Client: The site on this acyl carrier protein from an Anaerolineae bacterium mixes greasy helix side chains with lysines and a polar loop. How does a nanobody cover the first without stranding the charges and hydrogen-bonding groups of the others? Numbering is sequential along each chain, with no antibody scheme.

Target: MHISVPTTPFSLNQIVLWLTKVIAKEQQVAFSQIDSEAPFAELGLDSMSAVTLSGDLGTALNIELPPTLFWDCPNIVALARYLSEAVGVRTLQPH

Starting nanobody: EVQLVESGGGLVQAGGSLRLSCVASGIKISDHELAWYRQPPGNERDWVATIYEDYELYADSVKGRFTVSRDNAKNTLYLQMNSLEPEDTATYYCWDGDSEIWGQGTLVTVSS

Co-folded model of the target and the binder:
């Protein structure tokens, strides 16, 4: 799955929006059905998809992410917080 | 041809209000991620607000004063700006995240 890097500033709320869109597309469900505080397992994300997405996110953000990312961060909000700290807000500013 | 055209900018006294419009042509903006940015004179372009479906996000500097909205039937994005301050002086741009197209901007000047 190709993941586009957002062109908006990467504040926590913007990362939550972006990840929610990524997960909704991956699971082929409506964006409004995703609870960003629900555990990834409840969102239907299986182990293979989780490892694949961690790699795809790392490639898109041009950083190294652990293959355990979706276990280390139990939900979208936690993952957004991790990525905000790992990437820094300014690295995703629009061109 | 695909275009975003901003309008509604102008000169306003501090404490005043303006409503900006951004009309899209050549594309439908239904279900798109849409945003407003602004570029103060001599500065970088800064994010202002984003709307996607029922989600509205705001920069801390405008939260509570600005409201982003859209009318899908008119293919138009809006920015309602209240309690304007001189620091809000900038060229305001709309942006469509799905097509990655920018408008040409509308100048807002807030006098003290």
């Amino acid at each position: 799955m190709h993941i586009s890097v957002p062109t908006t500033p990467f504040s926590l709320n913007q990362i939550v929006l972006w990840l929610t869109k990524v997960i909704a597309k991956e699971q082929q469900v409506a964006f409004s059905q995703i609870d960003s505080e629900a555990p990834f397992a409840e969102l239907g994300l299986d182990s293979m998809s989780a490892v694949t997405l961690s790699g795809d996110l790392g490639t898109a953000l041009n950083i190294e992410l652990p293959p355990t990312l979706f276990w280390d961060c139990p939900n979208i909000v936690a993952l957004a917080r991790y990525l905000s700290e790992a990437v820094g807000v300014r690295t995703l500013q629009p061109h | 041809e695909v275009q975003l055209v901003e309008s509604g900018g102008g000169l306003v006294q501090a404490g005043g209000s303006l409503r900006l419009s951004c009309v899209a042509s050549g594309i439908k903006i239904s279900d798109h991620e849409l945003a407003w940015y602004r570029q103060p004179p001599g500065n970088e372009r800064d994010w202002v607000a984003t709307i996607y479906e029922d989600y509205e996000l705001y920069a801390d500097s405008v939260k509570g004063r600005f409201t982003v909205s859209r009318d899908n039937a008119k293919n138009t994005l809006y920015l309602q700006m209240n309690s304007l301050e001189p620091e809000d002086t900038a060229t305001y741009y709309c942006w469509d995240g799905d097509s990655e197209i920018w408008g040409q901007g509308t100048l807002v000047t807030v006098s003290s």

Consultant: All the structures here, and every verdict on whether binding rises, falls or holds, come from computation rather than measurement. Initially, binder Y52, E53, Y55 and L57 in CDR2 cover a helical patch formed by target N13, Q14, L17, K21 and F31. Binder E33 pairs with target K21, while W95 lies against the target's N-terminal loop.

Client: The opening round makes T50→L and Y55→N in CDR2. T50 grazes target T8, Q14 and L17; Y55 rests on target F31.

Consultant: The result is a poorer predicted binder, so we keep the start. No reliable pose emerges. Leucine may crowd the interface, or asparagine may cover F31 too thinly.

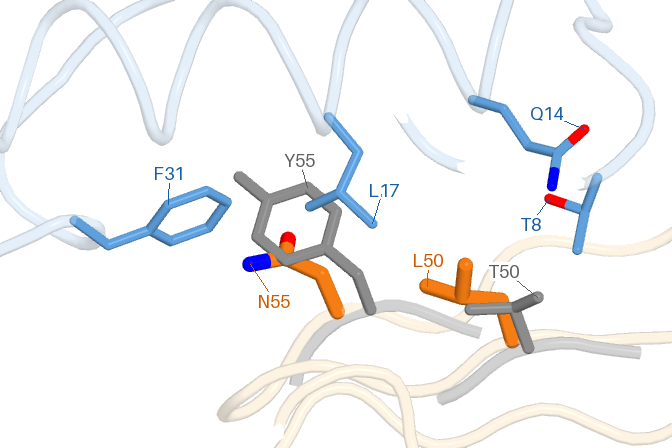
T50→L and Y55→N near target T8, Q14, L17 and F31, with old side chains gray, new ones orange and target residues blue. The close-ups each come from a single predicted structure, whose polar contacts are dashed; a bond that most other predictions lack is treated as absent in the text.

Client: What about Y55→R, with G97→Q and E100→D in CDR3? Only Y55 has a steady contact, with target F31.

Consultant: Predicted affinity is higher, and this becomes the working design. R55 lies on target L17 and F31, Q97 brushes target S4 through P6, and D100 grazes target H95. Binder D98 also gains a salt bridge to target K21. Engaging CDR3 plausibly helps, though no edit is isolated.

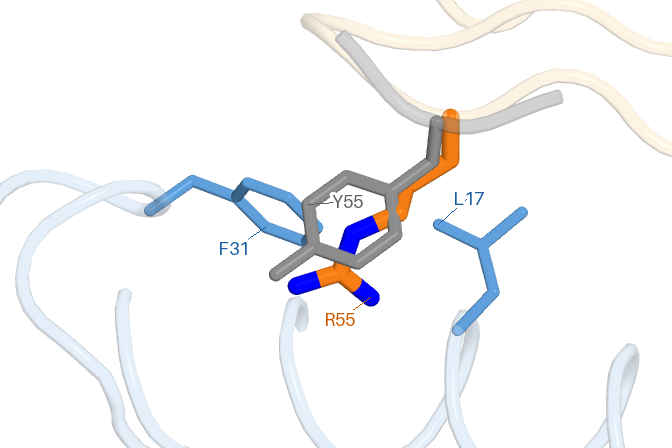
Y55→R beside target L17 and F31.

Client: Next come Y52→M, R55→L and L57→K. Y52 touches target L17, K21 and F31; R55 touches L17 and F31; L57 touches N13, Q14 and L17.

Consultant: A large predicted loss, with no dependable pose, so none is kept. Putting lysine's charge against greasy L17 could be costly, but any of the three might contribute.

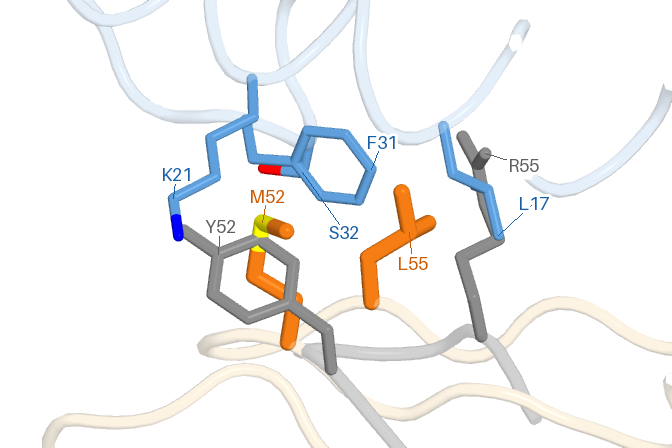
Y52→M and R55→L near target L17, K21, F31 and S32.

Client: And E53→Y, R55→L and D98→N? E53 and R55 both lean on target F31, and D98 pairs with target K21.

Consultant: These are predicted to diminish binding sharply, and the working design stands. The complex cannot be modelled with confidence. Asparagine lacks the charge for the K21 salt bridge, which is one possible cause.

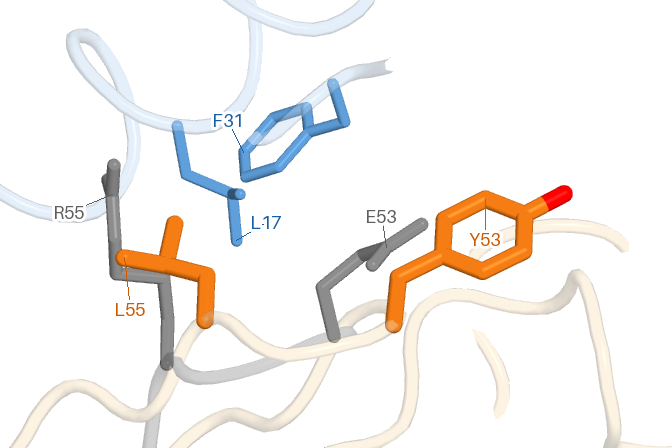
R55→L and E53→Y near target L17 and F31.

Client: Suppose we make only E33→M in CDR1, where the glutamate has a salt bridge to target K21.

Consultant: That is a better predicted binder, and we adopt it. M33 packs against target L17, W18 and K21. Binder W95 gains target P6 and D98's backbone bonds to target S4, although Y52 leaves L17. With D98 already answering the lysine's charge, this position is probably better spent on a flexible hydrophobic chain.

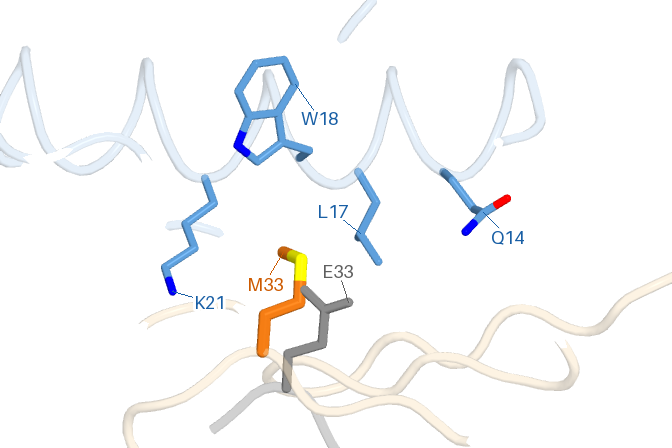
E33→M among target Q14, L17, W18 and K21.

Client: Now Y52→M and E56→I in CDR2. Y52 lies on target K21 and F31, while E56 has no lasting contact.

Consultant: A predicted gain, so both join the working design. M52 keeps the same partners and I56 stays off the target. Elsewhere, binder D31's backbone bonds to target K21, and Q97 forms a backbone-to-backbone hydrogen bond with target S4 as D98 loses its bond there. The slimmer methionine may let neighboring loops settle, though I56 could act indirectly.

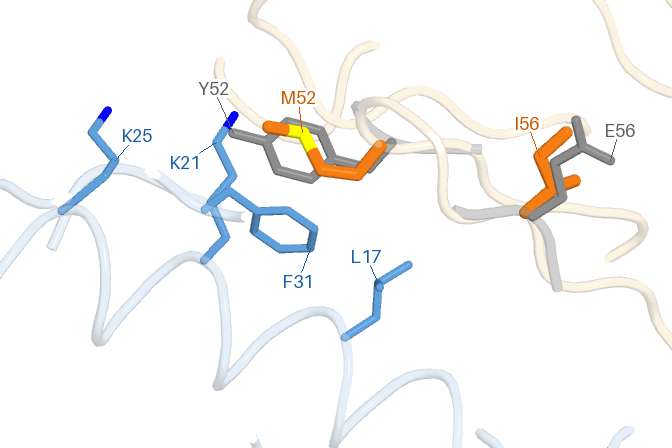
Y52→M and E56→I with target L17, K21, K25 and F31.

Client: In CDR1, what of K28→T, D31→E and H32→D? K28 makes no steady contact, D31's backbone bonds to target K21, and H32 skims that lysine.

Consultant: Predicted affinity is lower, and we leave them out. E31 keeps the backbone bond, D32 still skims K21, and T28 touches nothing steadily. The contacts don't explain the drop.

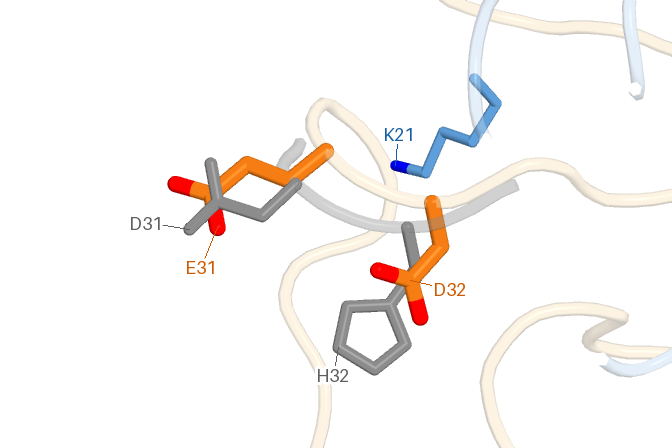
D31→E and H32→D beside target K21.

Client: Then take K28→T, S30→E and R55→Q. The first two sit clear of the target; R55 covers target L17 and F31.

Consultant: Together they are predicted to boost binding, and all three carry forward. Q55 holds the same partners, while T28 and E30 remain clear. Binder M52 reaches target L17 and D100 bonds to target S4, though Q97 loses some packing there. Less positive charge may suit a lysine-bearing site, but the credit cannot be divided.

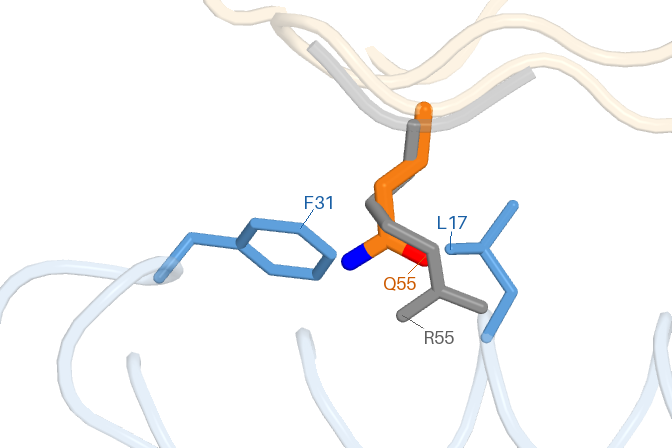
R55→Q against target L17 and F31.

Client: How does D100→Q fare? That aspartate hydrogen-bonds to target S4.

Consultant: It gives a much poorer predicted binder, so D100 stays. Q100 rests on S4 and bonds to the backbone of target V5 instead. Binder M33 loses target K21, M52 loses L17, and W95 loses S4. The longer, neutral chain seems to disturb seating across the interface.

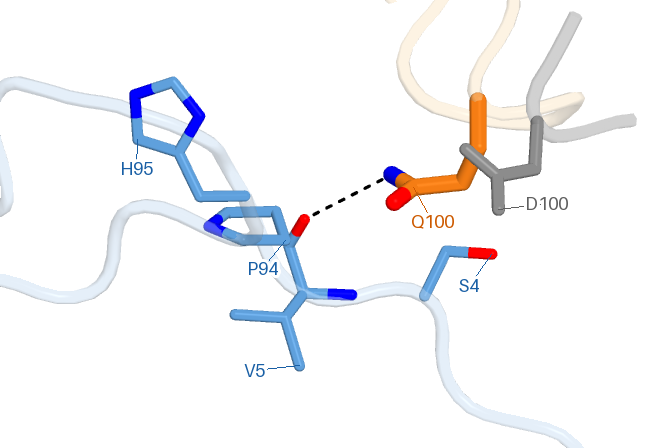
D100→Q with target S4, V5, P94 and H95.

Client: Consider Q97→W. The glutamine hydrogen-bonds with target S4, through both backbone and side chain.

Consultant: Predicted affinity falls steeply, and the edit is dropped. W97 packs on target P6, F10, Q14 and W18, but the S4 bonds vanish, along with binder Y37's bonds to target T7. Added hydrophobic contact apparently cannot repay the lost polar hold on the loop.

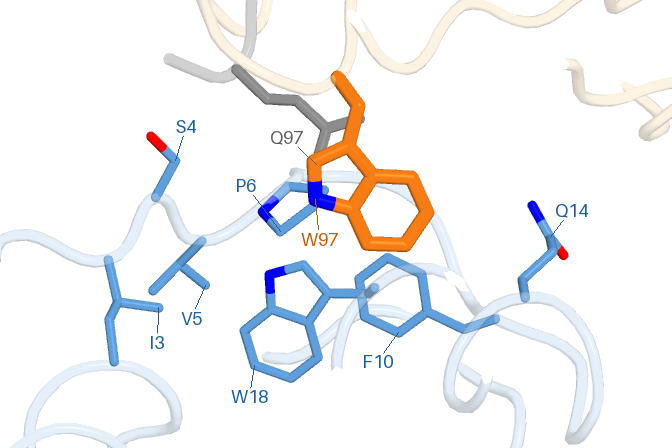
Q97→W amid target S4, P6, F10, Q14 and W18.

Client: Another round combines E53→M, L57→M and D100→N. E53 touches target F31, L57 spans target N13, Q14 and L17, and D100 bonds to target S4.

Consultant: The predicted loss is large, and we keep none. With no trustworthy pose, the cause is uncertain; two negative charges disappear just as the leucine changes shape.

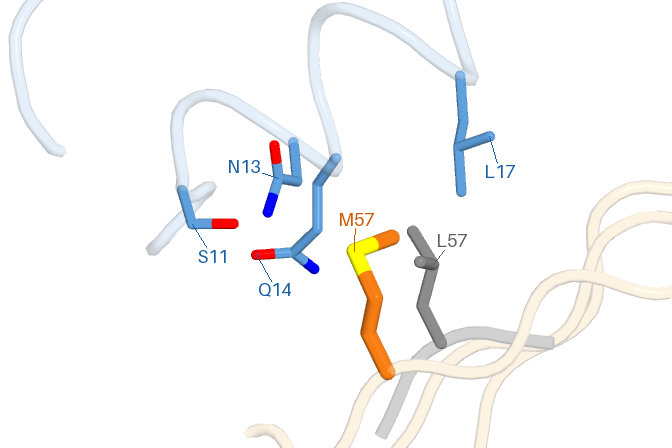
L57→M near target S11, N13, Q14 and L17.

Client: What if L57→F is the only edit, replacing that leucine on target N13, Q14 and L17?

Consultant: It is predicted to diminish binding greatly, so leucine remains. The pose shifts, and F57 lies on target L17 and F31. Binder M33 trades target W18 for F31, and Y37 loses its bonds to target T7. The ring is probably too bulky for the leucine's seat.

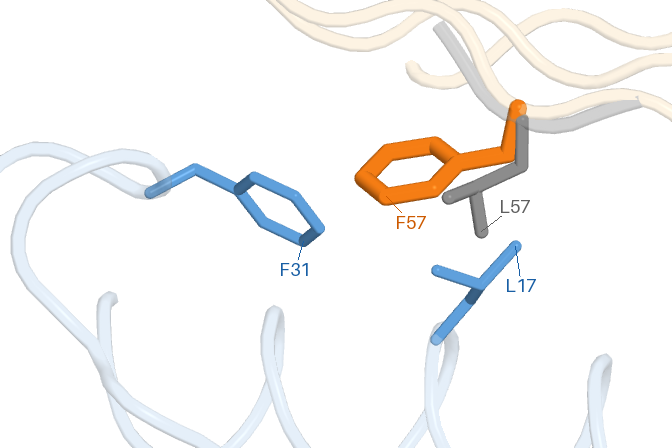
L57→F by target L17 and F31, with the old binder laid onto the new pose.

Client: Take M33→V with D100→E. M33 contacts target L17, W18 and K21, and D100 bonds to target S4.

Consultant: Predicted affinity is far lower, leaving the working design unchanged. No convincing pose appears. Valine may lack methionine's reach, and glutamate may overshoot S4, but the effects are inseparable here.

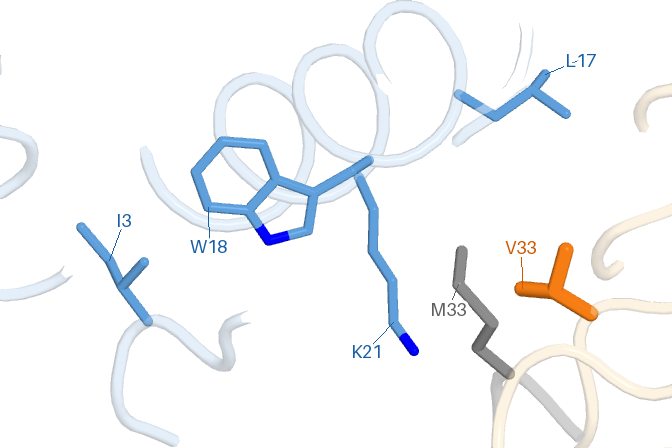
M33→V near target I3, L17, W18 and K21.

Client: And D98→S, at the aspartate that pairs with target K21?

Consultant: We get a far poorer predicted binder and retain D98. S98 hydrogen-bonds to K21 and, through its backbone, to target S4, but the pose moves. Binder M33 leaves L17 and K21, and D31 loses its bond to K21. A neutral hydrogen bond seems a poor substitute for the charge pair.

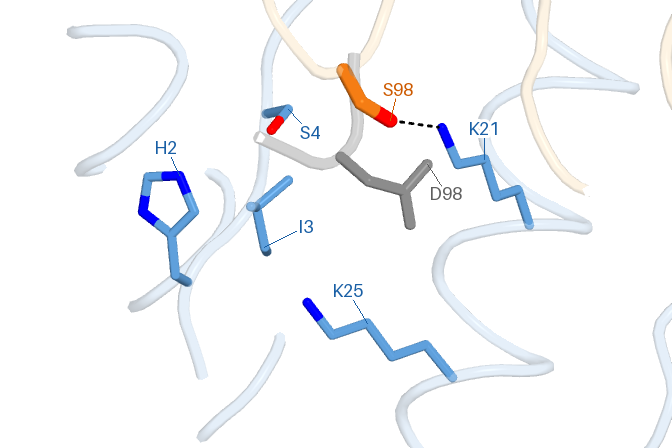
D98→S with target H2, I3, S4, K21 and K25.

Client: E53→Q alters another acid, the one resting on target F31.

Consultant: That brings a large predicted loss and is set aside. Q53 still rests on F31, while binder D100 loses its bond to target S4. Local contacts don't account for this. Because the shape hardly changes, I suspect the negative charge matters near the target's lysines.

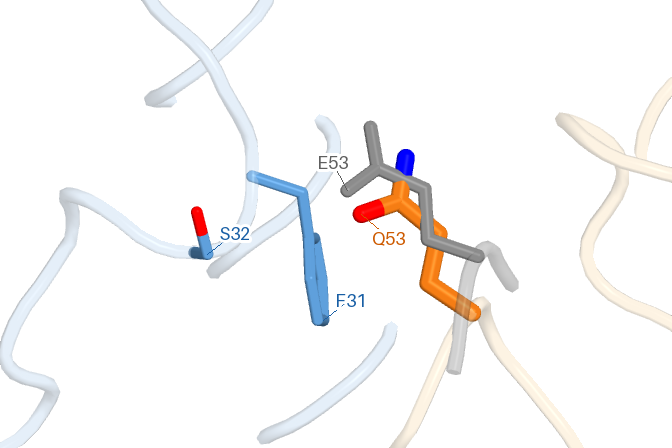
E53→Q beside target F31 and S32.

Client: What happens with M33→L, Q55→L and D100→S? M33 meets target L17, W18 and K21; Q55 meets L17 and F31; D100 bonds to S4.

Consultant: Predicted binding drops heavily, no pose is credible, and nothing carries forward. Every variant with leucine at binder position 55 has fared badly, but always alongside other edits, so that is only a suspicion.

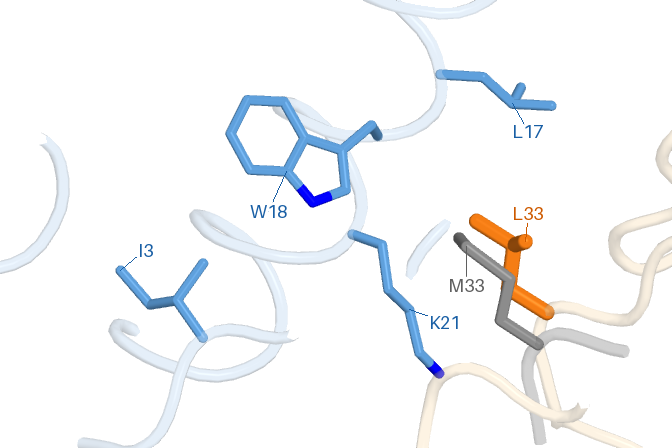
M33→L near target I3, L17, W18 and K21.

Client: Now E53→Y, L57→A and Q97→L. E53 lies on target F31, L57 on N13, Q14 and L17, and Q97 bonds with S4.

Consultant: This set is predicted to diminish binding severely, and we discard it. Y53 keeps F31, but A57 reaches only N13. L97 packs along target S4, V5 and P6 without the hydrogen bonds. Uncovering L17 and loosening the loop could both contribute.

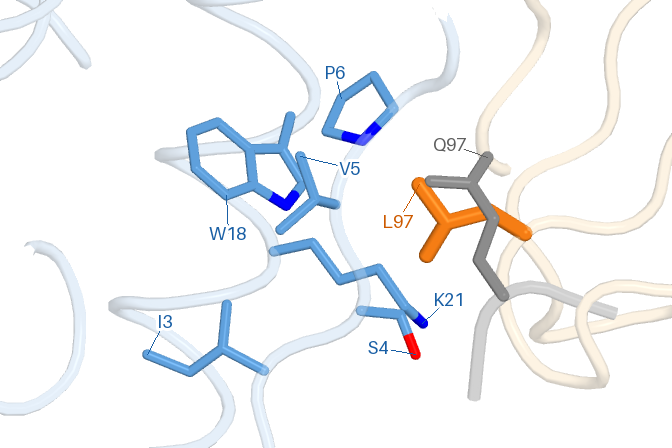
Q97→L with target I3, S4, V5, P6, W18 and K21.

Client: How about M52→H and E53→L? M52 covers target L17, K21 and F31, and E53 touches F31.

Consultant: Predicted affinity is lower, so the working design holds. H52 hydrogen-bonds to K21 and packs on K21 and F31, but misses L17. L53 keeps F31, while binder D100 loses its bond to target S4. That bond also went with E53→Q, so removing the acid may be involved.

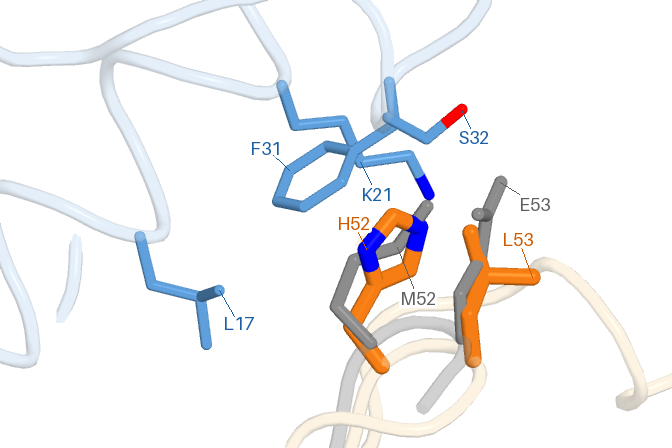
M52→H and E53→L near target L17, K21, F31 and S32.

Client: Which design comes out best overall, and what does this target want?

Consultant: The working design, with K28→T, S30→E, E33→M, Y52→M, Y55→Q, E56→I, G97→Q and E100→D. It is a far better predicted binder than the start, with a confidently modelled interface.

Best design: EVQLVESGGGLVQAGGSLRLSCVASGITIEDHMLAWYRQPPGNERDWVATIMEDQILYADSVKGRFTVSRDNAKNTLYLQMNSLEPEDTATYYCWDQDSDIWGQGTLVTVSS

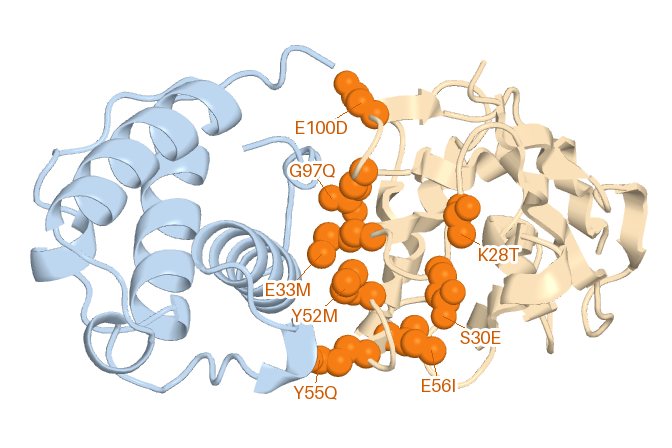
The whole final complex, with the target pale blue, the binder pale orange and side chains that differ from the start as orange spheres.

Consultant: On the helical patch, the predictions favor flexible or moderately sized hydrophobic side chains: binder M33 against target L17, W18 and K21, M52 over L17, K21 and F31, and L57 on N13, Q14 and L17. Binder Q55 completes the cover of L17 and F31, though neither it nor M52 was isolated.

They also favor acids in particular places: binder D98 paired with target K21, D100 bonded to target S4, and E53 beside target F31. Along the target's N-terminal loop, binder Q97 and Y37 supply hydrogen bonds to S4 and T7, with W95 packing alongside.

They argue against neutralizing those acids, putting a bulky ring at binder position 57, or trading Q97's hydrogen bonds for hydrophobic bulk.